Substitutions in an antibody Fv directed at Microbispora chorismate mutase

A glycine in a loop just past the end of a helix marks this site on chorismate mutase from Microbispora. Having no side chain, it leaves the backbone open to an approaching antibody.

Target sequence: MTIHAISGAIRVEENASEAILGATAELVTAVLTRNGLVADDVVSVLLTATPDLTAAFPARGARLTGLHEVPLMCAHEPPVPGGMPRVVRLVAHVDVERPRSELRHVYLRGAEASYAAEMASR

Starting Fv: VH: QVQLVQSGAEVKKPGASVKVSCKASGYTFTYDAMNWVRQAPRQGLEWMGMISEFSNRKRYAQKFKDRVTMTRDTSTSTVYMELSSLRSEDTAVYYCARSEIADNVFYVIDYWGQGTLVTVSS VL: DIVMTQTPLSLSVTPGQPASISCRSSESHFIKLLQKGRYWYLHKPGQPPQLLIYLLSKRYSGVPDRFSGSGSGTDFTLKISRVEAEDVGVYYCMQENPDPITFGGGTKVEIK

Predicted complex (target, then binder):
């Protein structure tokens, strides 16, 4: 058993229940698909949403992908001025026998700009 | 050019096992998934399962999960499908078929092997 | 498991005439994006199946523009605007999402 973390984020088109749930489900599904994983490989998922996303719990969107028995936590991010609006982020802990460098982090629908700014210090 | 080359036809008796190989070339073997699909005489296509070339994770159709084993050997770019406890209704052409990931969330089956006829008879 | 129902079971088409094949899934995924996991394959005698349409309506590389796919919800359709002799074979629809992958029963297309 080898536990690794996969990070991801997705931009949500609007503060609406269907948009939040659909975007979160897309993000979780992409994390699984791009890493060749199934729900049984997932140990836990931490989800965050920017403060402007209030119409639904992103964790419900993650449940819709089949993570019924996976521990999920959902929280709001601090309302920091200048932050990218309408973003759902996650960290998934997974049981996968691959080196950490081979894991595929997933940034969708423009969220990669938020991640790139955080990781790049150039 | 993607190519999938399967092992030759086999004749087996009921109760035996068969192991069909599928050698891949023309793409990076560790980034996609390999499916197995069969067609019995005068019948349609039936998906048996898939193995992730990246994570080695397997997903089997419920009908076959107790009798099928899929494995891979990355050093030879080869996937194997073993079907045990053979019955006459397992007589079929067995195809390996590659899935390429599209839009981060879909497994698109785009290339097929030539097929391997397995005949199960007394 | 999702049952894929194809209609018709067979077609006999005069060359140059249109053909239409329908596929209905027994259910569709709760998430709208994932409902696009709908595909069409052609299986010619002596050859492996070949992909024609993926993600509901996208033509695979090298597929002639006389083939088109469309649909929504549980229903989707393959159309051939002008059937040619090389189009003979058995057409299968396939679905992904929800798991597992399932194929339709096939539609045999013949020239007459």
């Amino acid at each position: 058993m080898t536990i690794h973390a996969i990070s991801g984020a997705i931009r949500v088109e609007e503060n609406a229940s269907e948009a939040i749930l659909g975007a979160t489900a897309e993000l979780v599904t992409a994390v699984l698909t791009r890493n060749g994983l199934v729900a049984d490989d997932v140990v836990s998922v931490l989800l965050t949403a920017t403060p402007d996303l209030t119409a639904a719990f992103p964790a419900r969107g993650a449940r819709l992908t089949g993570l019924h028995e996976v521990p999920l936590m959902c929280a709001h991010e601090p309302p920091v001025p200048g932050g990218m609006p309408r973003v759902v982020r996650l960290v998934a802990h997974v049981d996968v026998e691959r080196p950490r460098s081979e894991l595929r982090h997933v940034y969708l629908r423009g969220a990669e700009a938020s991640y790139a700014a955080e990781m790049a210090s150039r | 050019q993607v190519q999938l080359v399967q092992s030759g036809a086999e004749v087996k008796k009921p109760g035996a096992s068969v192991k069909v190989s599928c050698k891949a070339s023309g793409y990076t073997f560790t980034y996609d998934a390999m499916n197995w699909v069969r067609q019995a005489p005068r019948q349609g296509l039936e998906w048996m399962g898939m193995i992730s070339e990246f994570s080695n994770r397997k997903r089997y159709a419920q009908k076959f999960k107790d009798r099928v084993t899929m494995t891979r050997d990355t050093s030879t770019s080869t996937v194997y499908m073993e079907l045990s406890s053979l019955r006459s209704e397992d007589t079929a052409v067995y195809y390996c078929a590659r899935s390429e990931i599209a839009d981060n969330v879909f497994y698109v089956i785009d290339y097929w092997g030539q097929g391997t006829l397995v005949t199960v008879s007394s | 498991d999702i049952v894929m129902t194809q209609t018709p079971l067979s077609l006999s088409v005069t060359p140059g005439q249109p053909a239409s094949i329908s596929c209905r899934s027994s259910e569709s995924h709760f998430i709208k994006l994932l409902q696009k996991g709908r595909y069409w394959y052609l299986h010619k005698p002596g050859q492996p199946p070949q992909l024609l349409i993926y993600l509901l309506s996208k033509r695979y590389s090298g597929v002639p523009d006389r083939f088109s796919g469309s649909g929504s919800g549980t229903d989707f359709t393959l159309k051939i605007s002008r059937v040619e002799a090389e189009d003979v074979g058995v057409y299968y629809c396939m679905q992904e999402n929800p798991d597992p992958i399932t194929f339709g029963g096939g539609t045999k297309v013949e020239i007459k």

All structures and binding effects here are model predictions, and experiments might show otherwise. Numbering is sequential along each chain and follows no antibody scheme.

At the start, heavy-chain CDR-H2 lies against target G36, V38, D41 and R98, and CDR-H1 reaches target R104. CDR-H3 meets the target helix around T29 and T33, while light-chain CDR-L1 covers target A25, E26 and L64. Each design is made from and compared with the working design, the best so far.

Design 1. Heavy-chain A33V is predicted to bind more tightly and is carried forward. Neither alanine nor valine at this CDR-H1 position keeps a contact with the target. Elsewhere, heavy-chain Y31 gains packing against target N35 and a hydrogen bond to the E102 backbone, heavy-chain M50 meets target V38, and heavy-chain S52 and S55 lose contacts with target G36. The larger side chain may act indirectly, by adjusting how the loops sit.

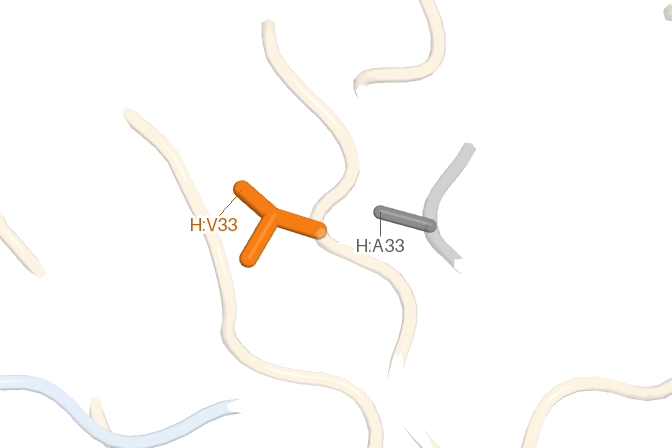
Heavy-chain A33V, with the old side chain gray and the new one orange; target residues, blue in these close-ups, are too distant to appear. Throughout, dashed lines are the polar contacts of just the one model drawn; some don't hold up in repeat predictions, and the text doesn't count them.

Design 2. With heavy-chain F54H, the modelled interaction gets much weaker. This CDR-H2 phenylalanine nestles among target N35, G36, L37, R98, E102 and L103. The histidine variant cannot be placed reliably, so its contacts are unknown. A smaller, more polar ring is plausibly a poor match for the leucines and the aliphatic parts of the charged side chains.

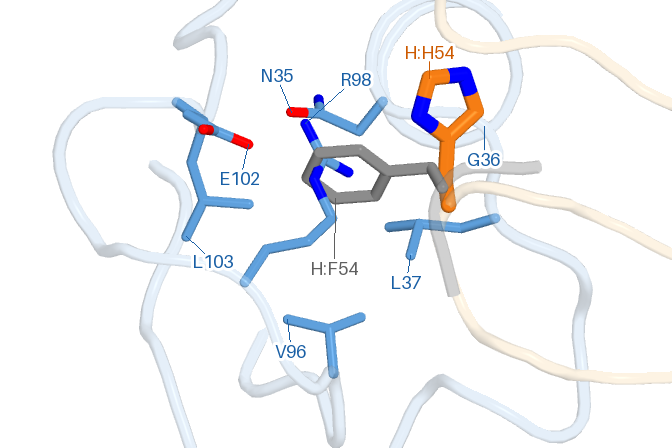
Heavy-chain F54H among target N35, G36, L37, V96, R98, E102 and L103.

Design 3. Heavy-chain Y31R is expected to enhance affinity and joins the working design. The CDR-H1 arginine keeps the tyrosine's packing against target N35 and R104 and its hydrogen bond to the E102 backbone, and it also reaches G36. Heavy-chain Y107 gains target G36 too, while losing a hydrogen bond to target T33. A closer fit around the glycine loop may outweigh the cost of a positive charge near target R104.

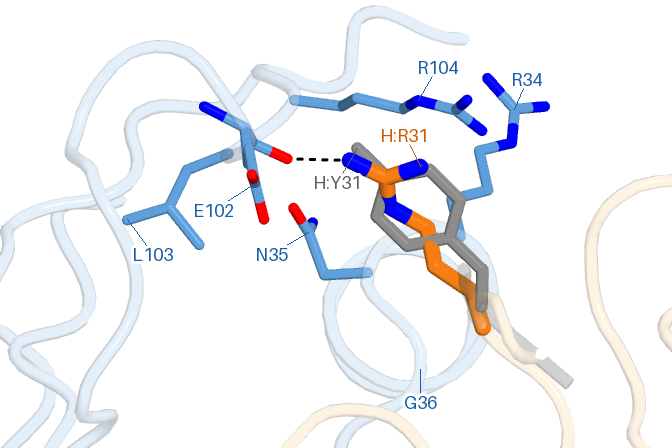
Heavy-chain Y31R beside target N35, G36, E102 and R104.

Design 4. Light-chain P98L is predicted to bind worse and is set aside. Neither residue at this CDR-L3 position engages the target consistently, yet heavy-chain Y107 loses target G36 and light-chain I31 loses target A25. Proline restricts the backbone and may hold a loop shape that supports its neighbours.

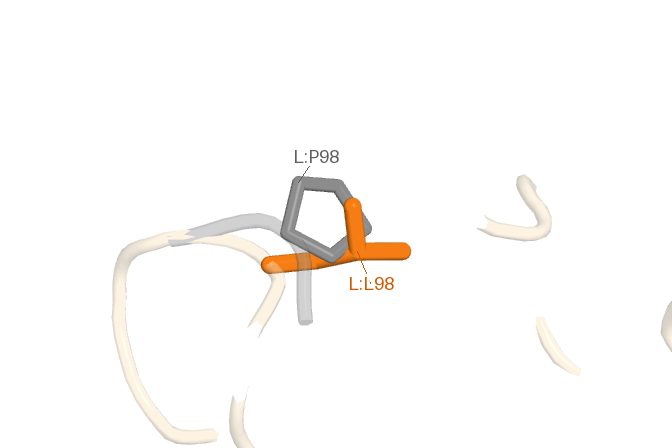
Light-chain P98L, with no target residue near enough to draw.

Design 5. Heavy-chain Y107M is predicted to diminish binding. The CDR-H3 tyrosine rests against target T33 and G36 and hydrogen-bonds to the L37 backbone, whereas methionine retains only T33. Backbone hydrogen bonds from heavy-chain N104 and V105 also shift or disappear. The flexible thioether probably cannot replace a flat ring tipped with a hydrogen-bonding group.

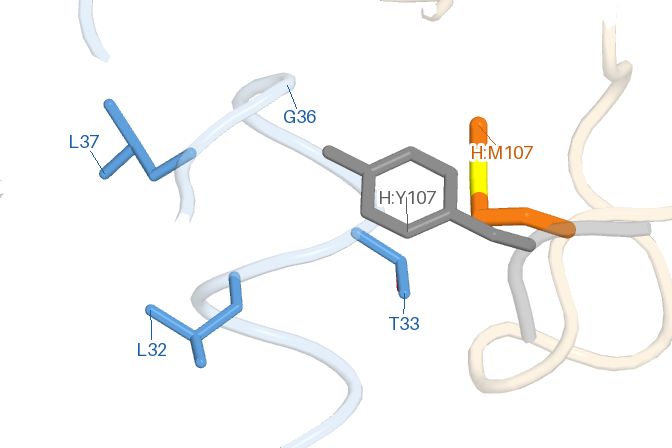
Heavy-chain Y107M with target L32, T33, G36 and L37.

Design 6. The modelled interaction weakens with light-chain H29L. In CDR-L1, histidine touches target L64 and hydrogen-bonds to its backbone, while leucine makes no lasting contact. The salt bridge from light-chain K32 to target E18 also goes. Although the partner is a leucine, this position seems to need polar character more than added hydrophobicity.

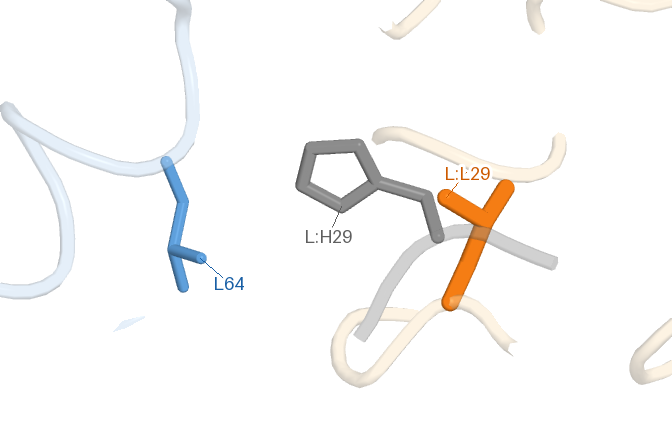
Light-chain H29L next to target L64.

Design 7. Light-chain F30P, L33F and P98L together leave predicted binding about the same, and the working design stands. Light-chain P30 keeps target L64 but gives up R60, light-chain F33 keeps target E26, and light-chain L98 stays off the interface. Light-chain I31 and L34 gain target G61 and A25, respectively, while some packing on target G36 is lost. Since P98L alone is unfavorable, the CDR-L1 pair may be offsetting its cost.

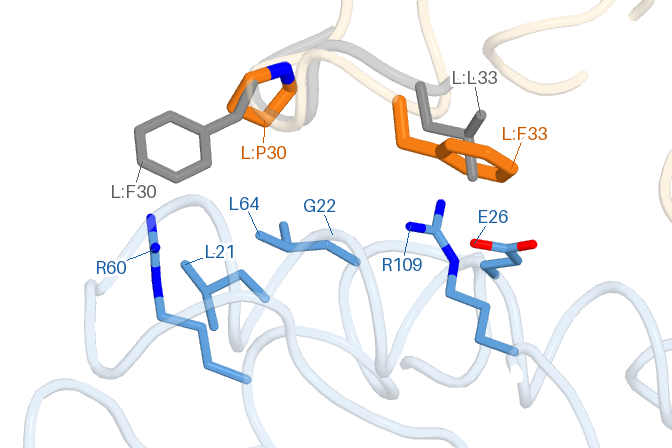
Light-chain L33F and F30P with target L21, G22, E26, R60, L64 and R109.

Design 8. Light-chain D99S makes little difference to expected affinity and is not adopted here. Neither aspartate nor serine holds a target contact from this CDR-L3 position, and the only interface change is that heavy-chain Y107 loses target G36. The negative charge appears dispensable.

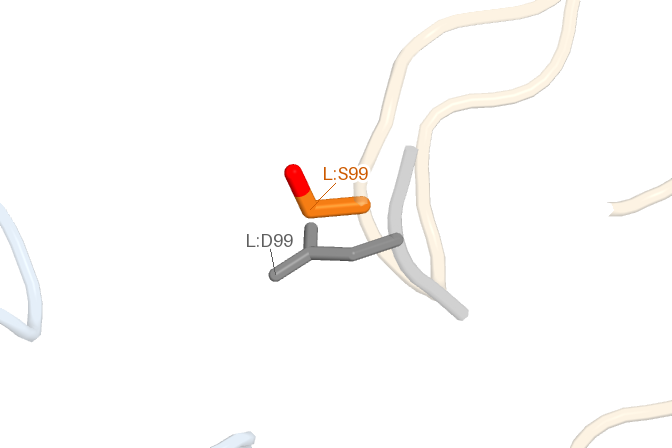
Light-chain D99S, with no target residue in range.

Design 9. Heavy-chain V105F is predicted to bind more weakly. The CDR-H3 valine sits against target E26 and T29 and forms a backbone hydrogen bond to T33. Phenylalanine extends the packing to target A30 and L108 but loses that bond, and heavy-chain N104 switches its own backbone bond from target R34 to T33. The bulky ring may displace the loop, costing more than the added surface returns.

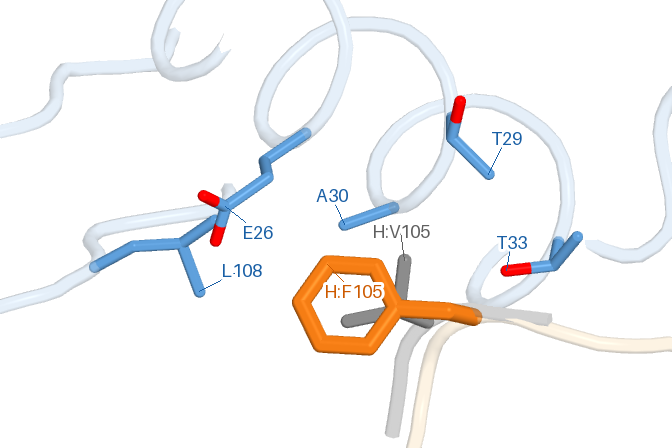
Heavy-chain V105F against target E26, T29, A30, T33 and L108.

Design 10. Heavy-chain Y107Q is expected to reduce affinity. Like methionine, glutamine keeps target T33 but loses G36 and the hydrogen bond to L37. The backbone bonds from heavy-chain N104 and V105 to the target helix are lost as well. With both a polar and a nonpolar replacement falling short, tyrosine's rigid shape and reach probably matter.

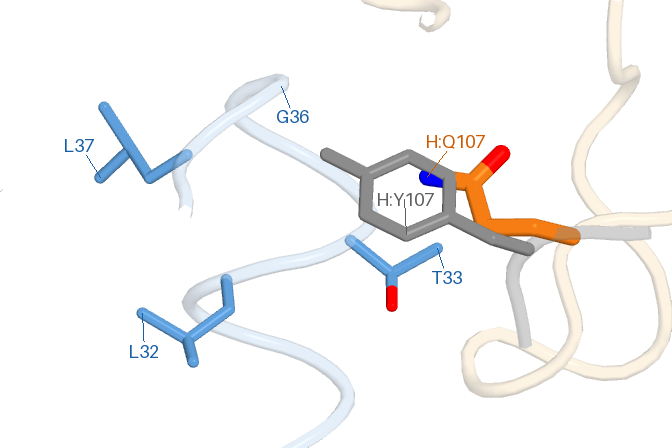
Heavy-chain Y107Q near target L32, T33, G36 and L37.

Design 11. With light-chain L33F alone, the modelled interaction is essentially unchanged in strength. Leucine touches target E26, and phenylalanine spreads along the helix to A25 and T29 as well. Other CDR-L1 contacts rearrange, with light-chain F30 gaining target L21 and light-chain H29 releasing target L64. Gains and losses appear to cancel, and the working design stays as it is.

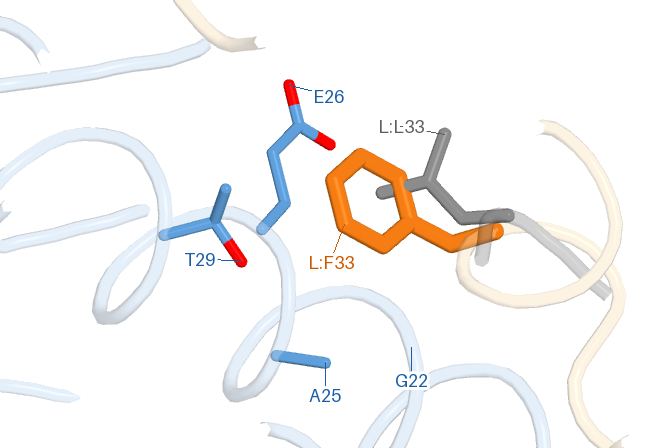
Light-chain L33F alongside target G22, A25, E26 and T29.

Design 12. Heavy-chain S52K is predicted to bind far worse. The small CDR-H2 serine hydrogen-bonds to the backbone of target G36. No dependable arrangement of the complex emerges with lysine, so the explanation is tentative: a long, charged side chain probably has no room where the antibody comes so close to the glycine.

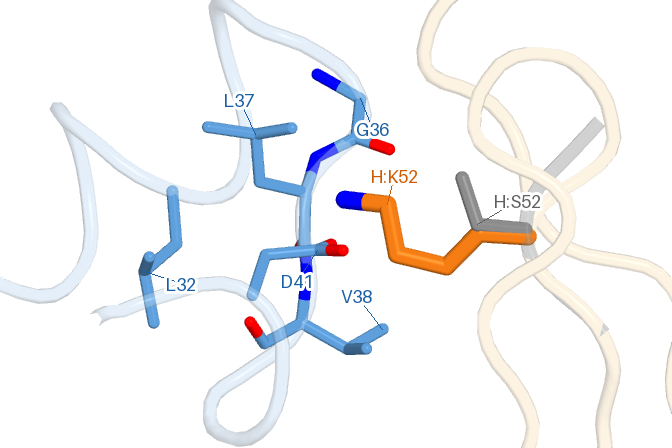
Heavy-chain S52K, laid onto the earlier design's pose, with target L32, G36, L37, V38 and D41.

Design 13. Heavy-chain F54L weakens the modelled interaction. Leucine keeps target V96 and R98 but no longer reaches G36, L37, E102 or L103. Heavy-chain R31 also loses its hold on target N35, G36 and E102. Hydrophobicity alone seems insufficient, and together with the histidine result this suggests that the pocket suits a broad, nonpolar ring.

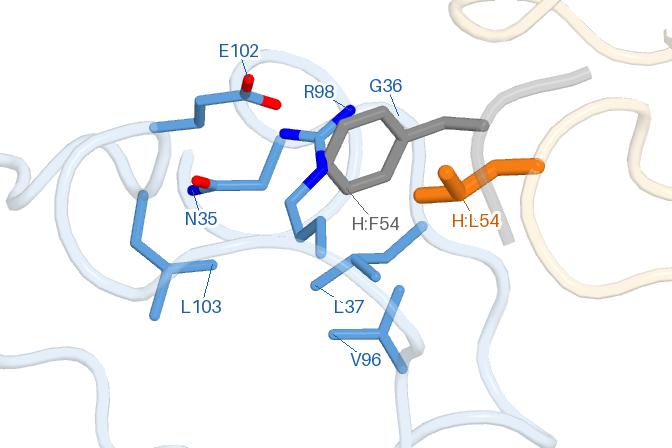
Heavy-chain F54L among target N35, G36, L37, V96, R98, E102 and L103.

Design 14. Light-chain F30P, L33F and D99S together are predicted to boost binding, and all three are carried forward. Light-chain P30 retains target L64 without R60, light-chain F33 retains target E26, and light-chain S99 remains off the interface. As in design 7, light-chain I31 gains target G61 and light-chain L34 gains target A25, but now without the losses elsewhere. A reshaped CDR-L1 may lie better across the helices. L33F and D99S are each neutral alone and F30P is not tested alone, so the gain belongs to the combination.

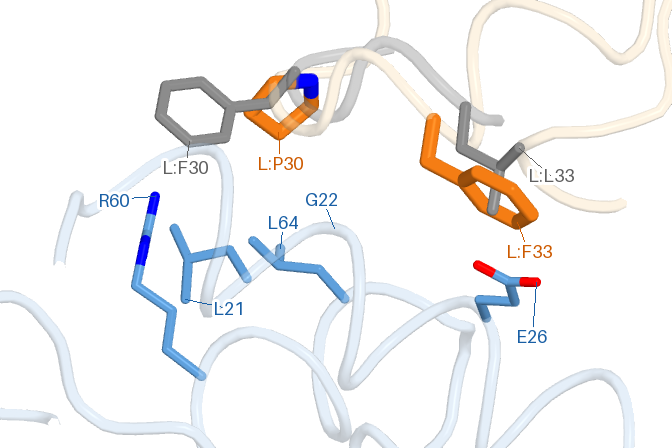
Light-chain F30P and L33F with target L21, G22, E26, R60 and L64.

Design 15. Heavy-chain F29S is predicted to bind about equally well and is not kept. This CDR-H1 position has no persistent target contact before or after, and the other contacts stay in place. The result does not establish whether the antibody's own stability tolerates losing the ring.

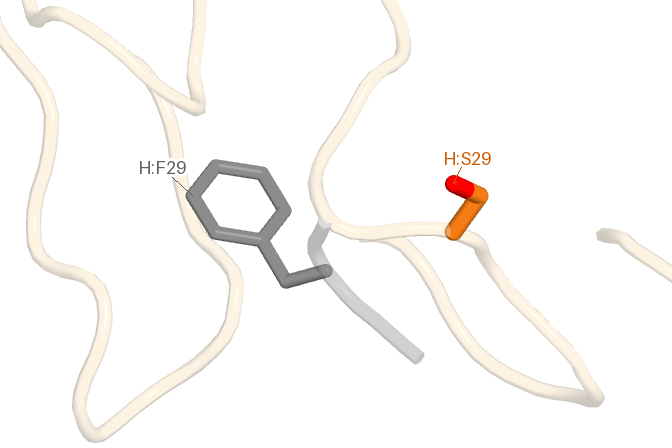
Heavy-chain F29S, with the old binder laid onto the new pose and no target residue close enough to show.

Design 16. Expected affinity holds level with heavy-chain K58A, which is also left out. Both lysine and alanine merely graze target D40, and heavy-chain R59 gains packing against target V38. Despite the nearby acid, this CDR-H2 lysine seems to contribute little.

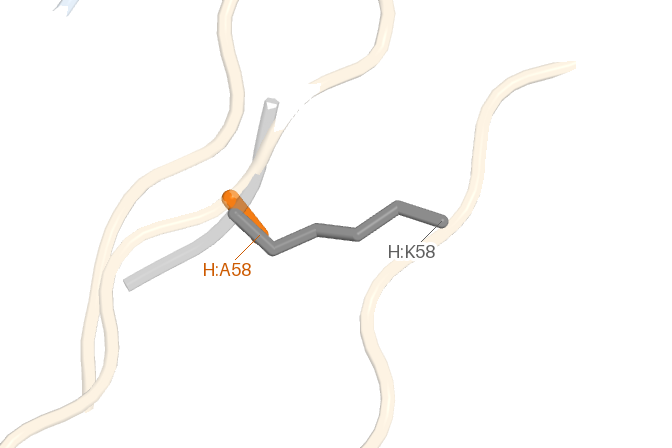
Heavy-chain K58A, with no target residue near enough to appear.

Design 17. Heavy-chain R31H, F54W and I101A together are predicted to bind more weakly. Histidine loses target G36 but replaces the like-charge approach to R104 with a hydrogen bond. Tryptophan also loses target G36, while keeping the rest of the pocket and hydrogen-bonding to E102. Alanine, in CDR-H3, keeps target T33 but loses R34. Reduced packing around the helix end may outweigh the new hydrogen bonds, though no single substitution can be blamed.

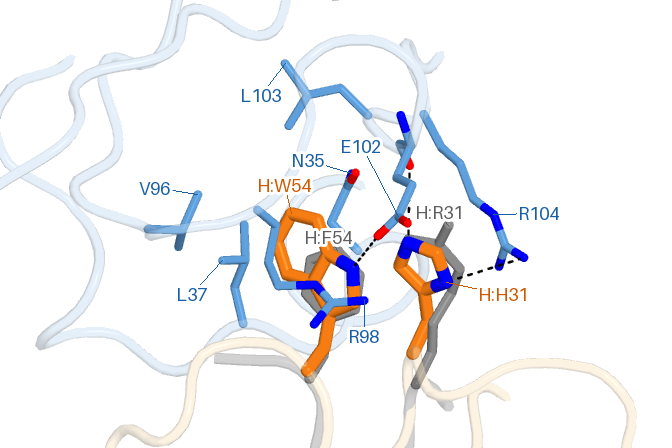
Heavy-chain F54W and R31H with target N35, L37, V96, R98, E102, L103 and R104.

The best design overall is design 14, which carries heavy-chain A33V and Y31R and light-chain F30P, L33F and D99S. It is predicted to bind far more tightly than the starting Fv, and its interface is modelled with confidence.

Final Fv: VH: QVQLVQSGAEVKKPGASVKVSCKASGYTFTRDVMNWVRQAPRQGLEWMGMISEFSNRKRYAQKFKDRVTMTRDTSTSTVYMELSSLRSEDTAVYYCARSEIADNVFYVIDYWGQGTLVTVSS VL: DIVMTQTPLSLSVTPGQPASISCRSSESHPIKFLQKGRYWYLHKPGQPPQLLIYLLSKRYSGVPDRFSGSGSGTDFTLKISRVEAEDVGVYYCMQENPSPITFGGGTKVEIK

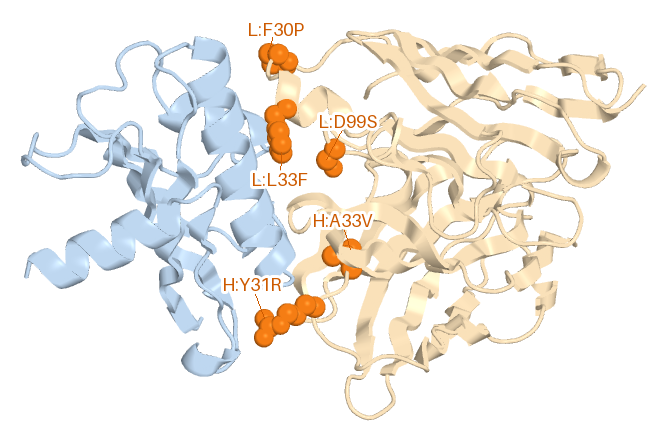
The whole final complex, with the target pale blue, the binder pale orange and the side chains that differ from the start as orange spheres.

The predictions favor a binder that fits closely around target T33 to L37 and hydrogen-bonds to the backbone there. In the heavy chain, this means a small polar serine at position 52, tyrosine at 107 and a compact valine at 105, with phenylalanine at 54 filling the pocket lined by target L37, V96, R98 and L103. Arginine is preferred to tyrosine at heavy-chain 31, and valine to alanine at the noncontacting heavy-chain 33. Heavy-chain R57 and R59 supply salt bridges to the acidic patch of target D40, D41 and D95, although no substitution tests them.

In the light chain, the predictions favor histidine at 29 for the backbone of target L64, proline retained at 98, and the combination of P30, F33 and S99, with the hydrophobic side chains of CDR-L1 lying across the target helices. They most strongly disfavor lysine at heavy-chain 52 and histidine at heavy-chain 54. They also argue against replacing the rings of heavy-chain F54 and Y107 with flexible side chains, and against adding bulk at heavy-chain 105, where wider packing comes at the expense of backbone hydrogen bonding.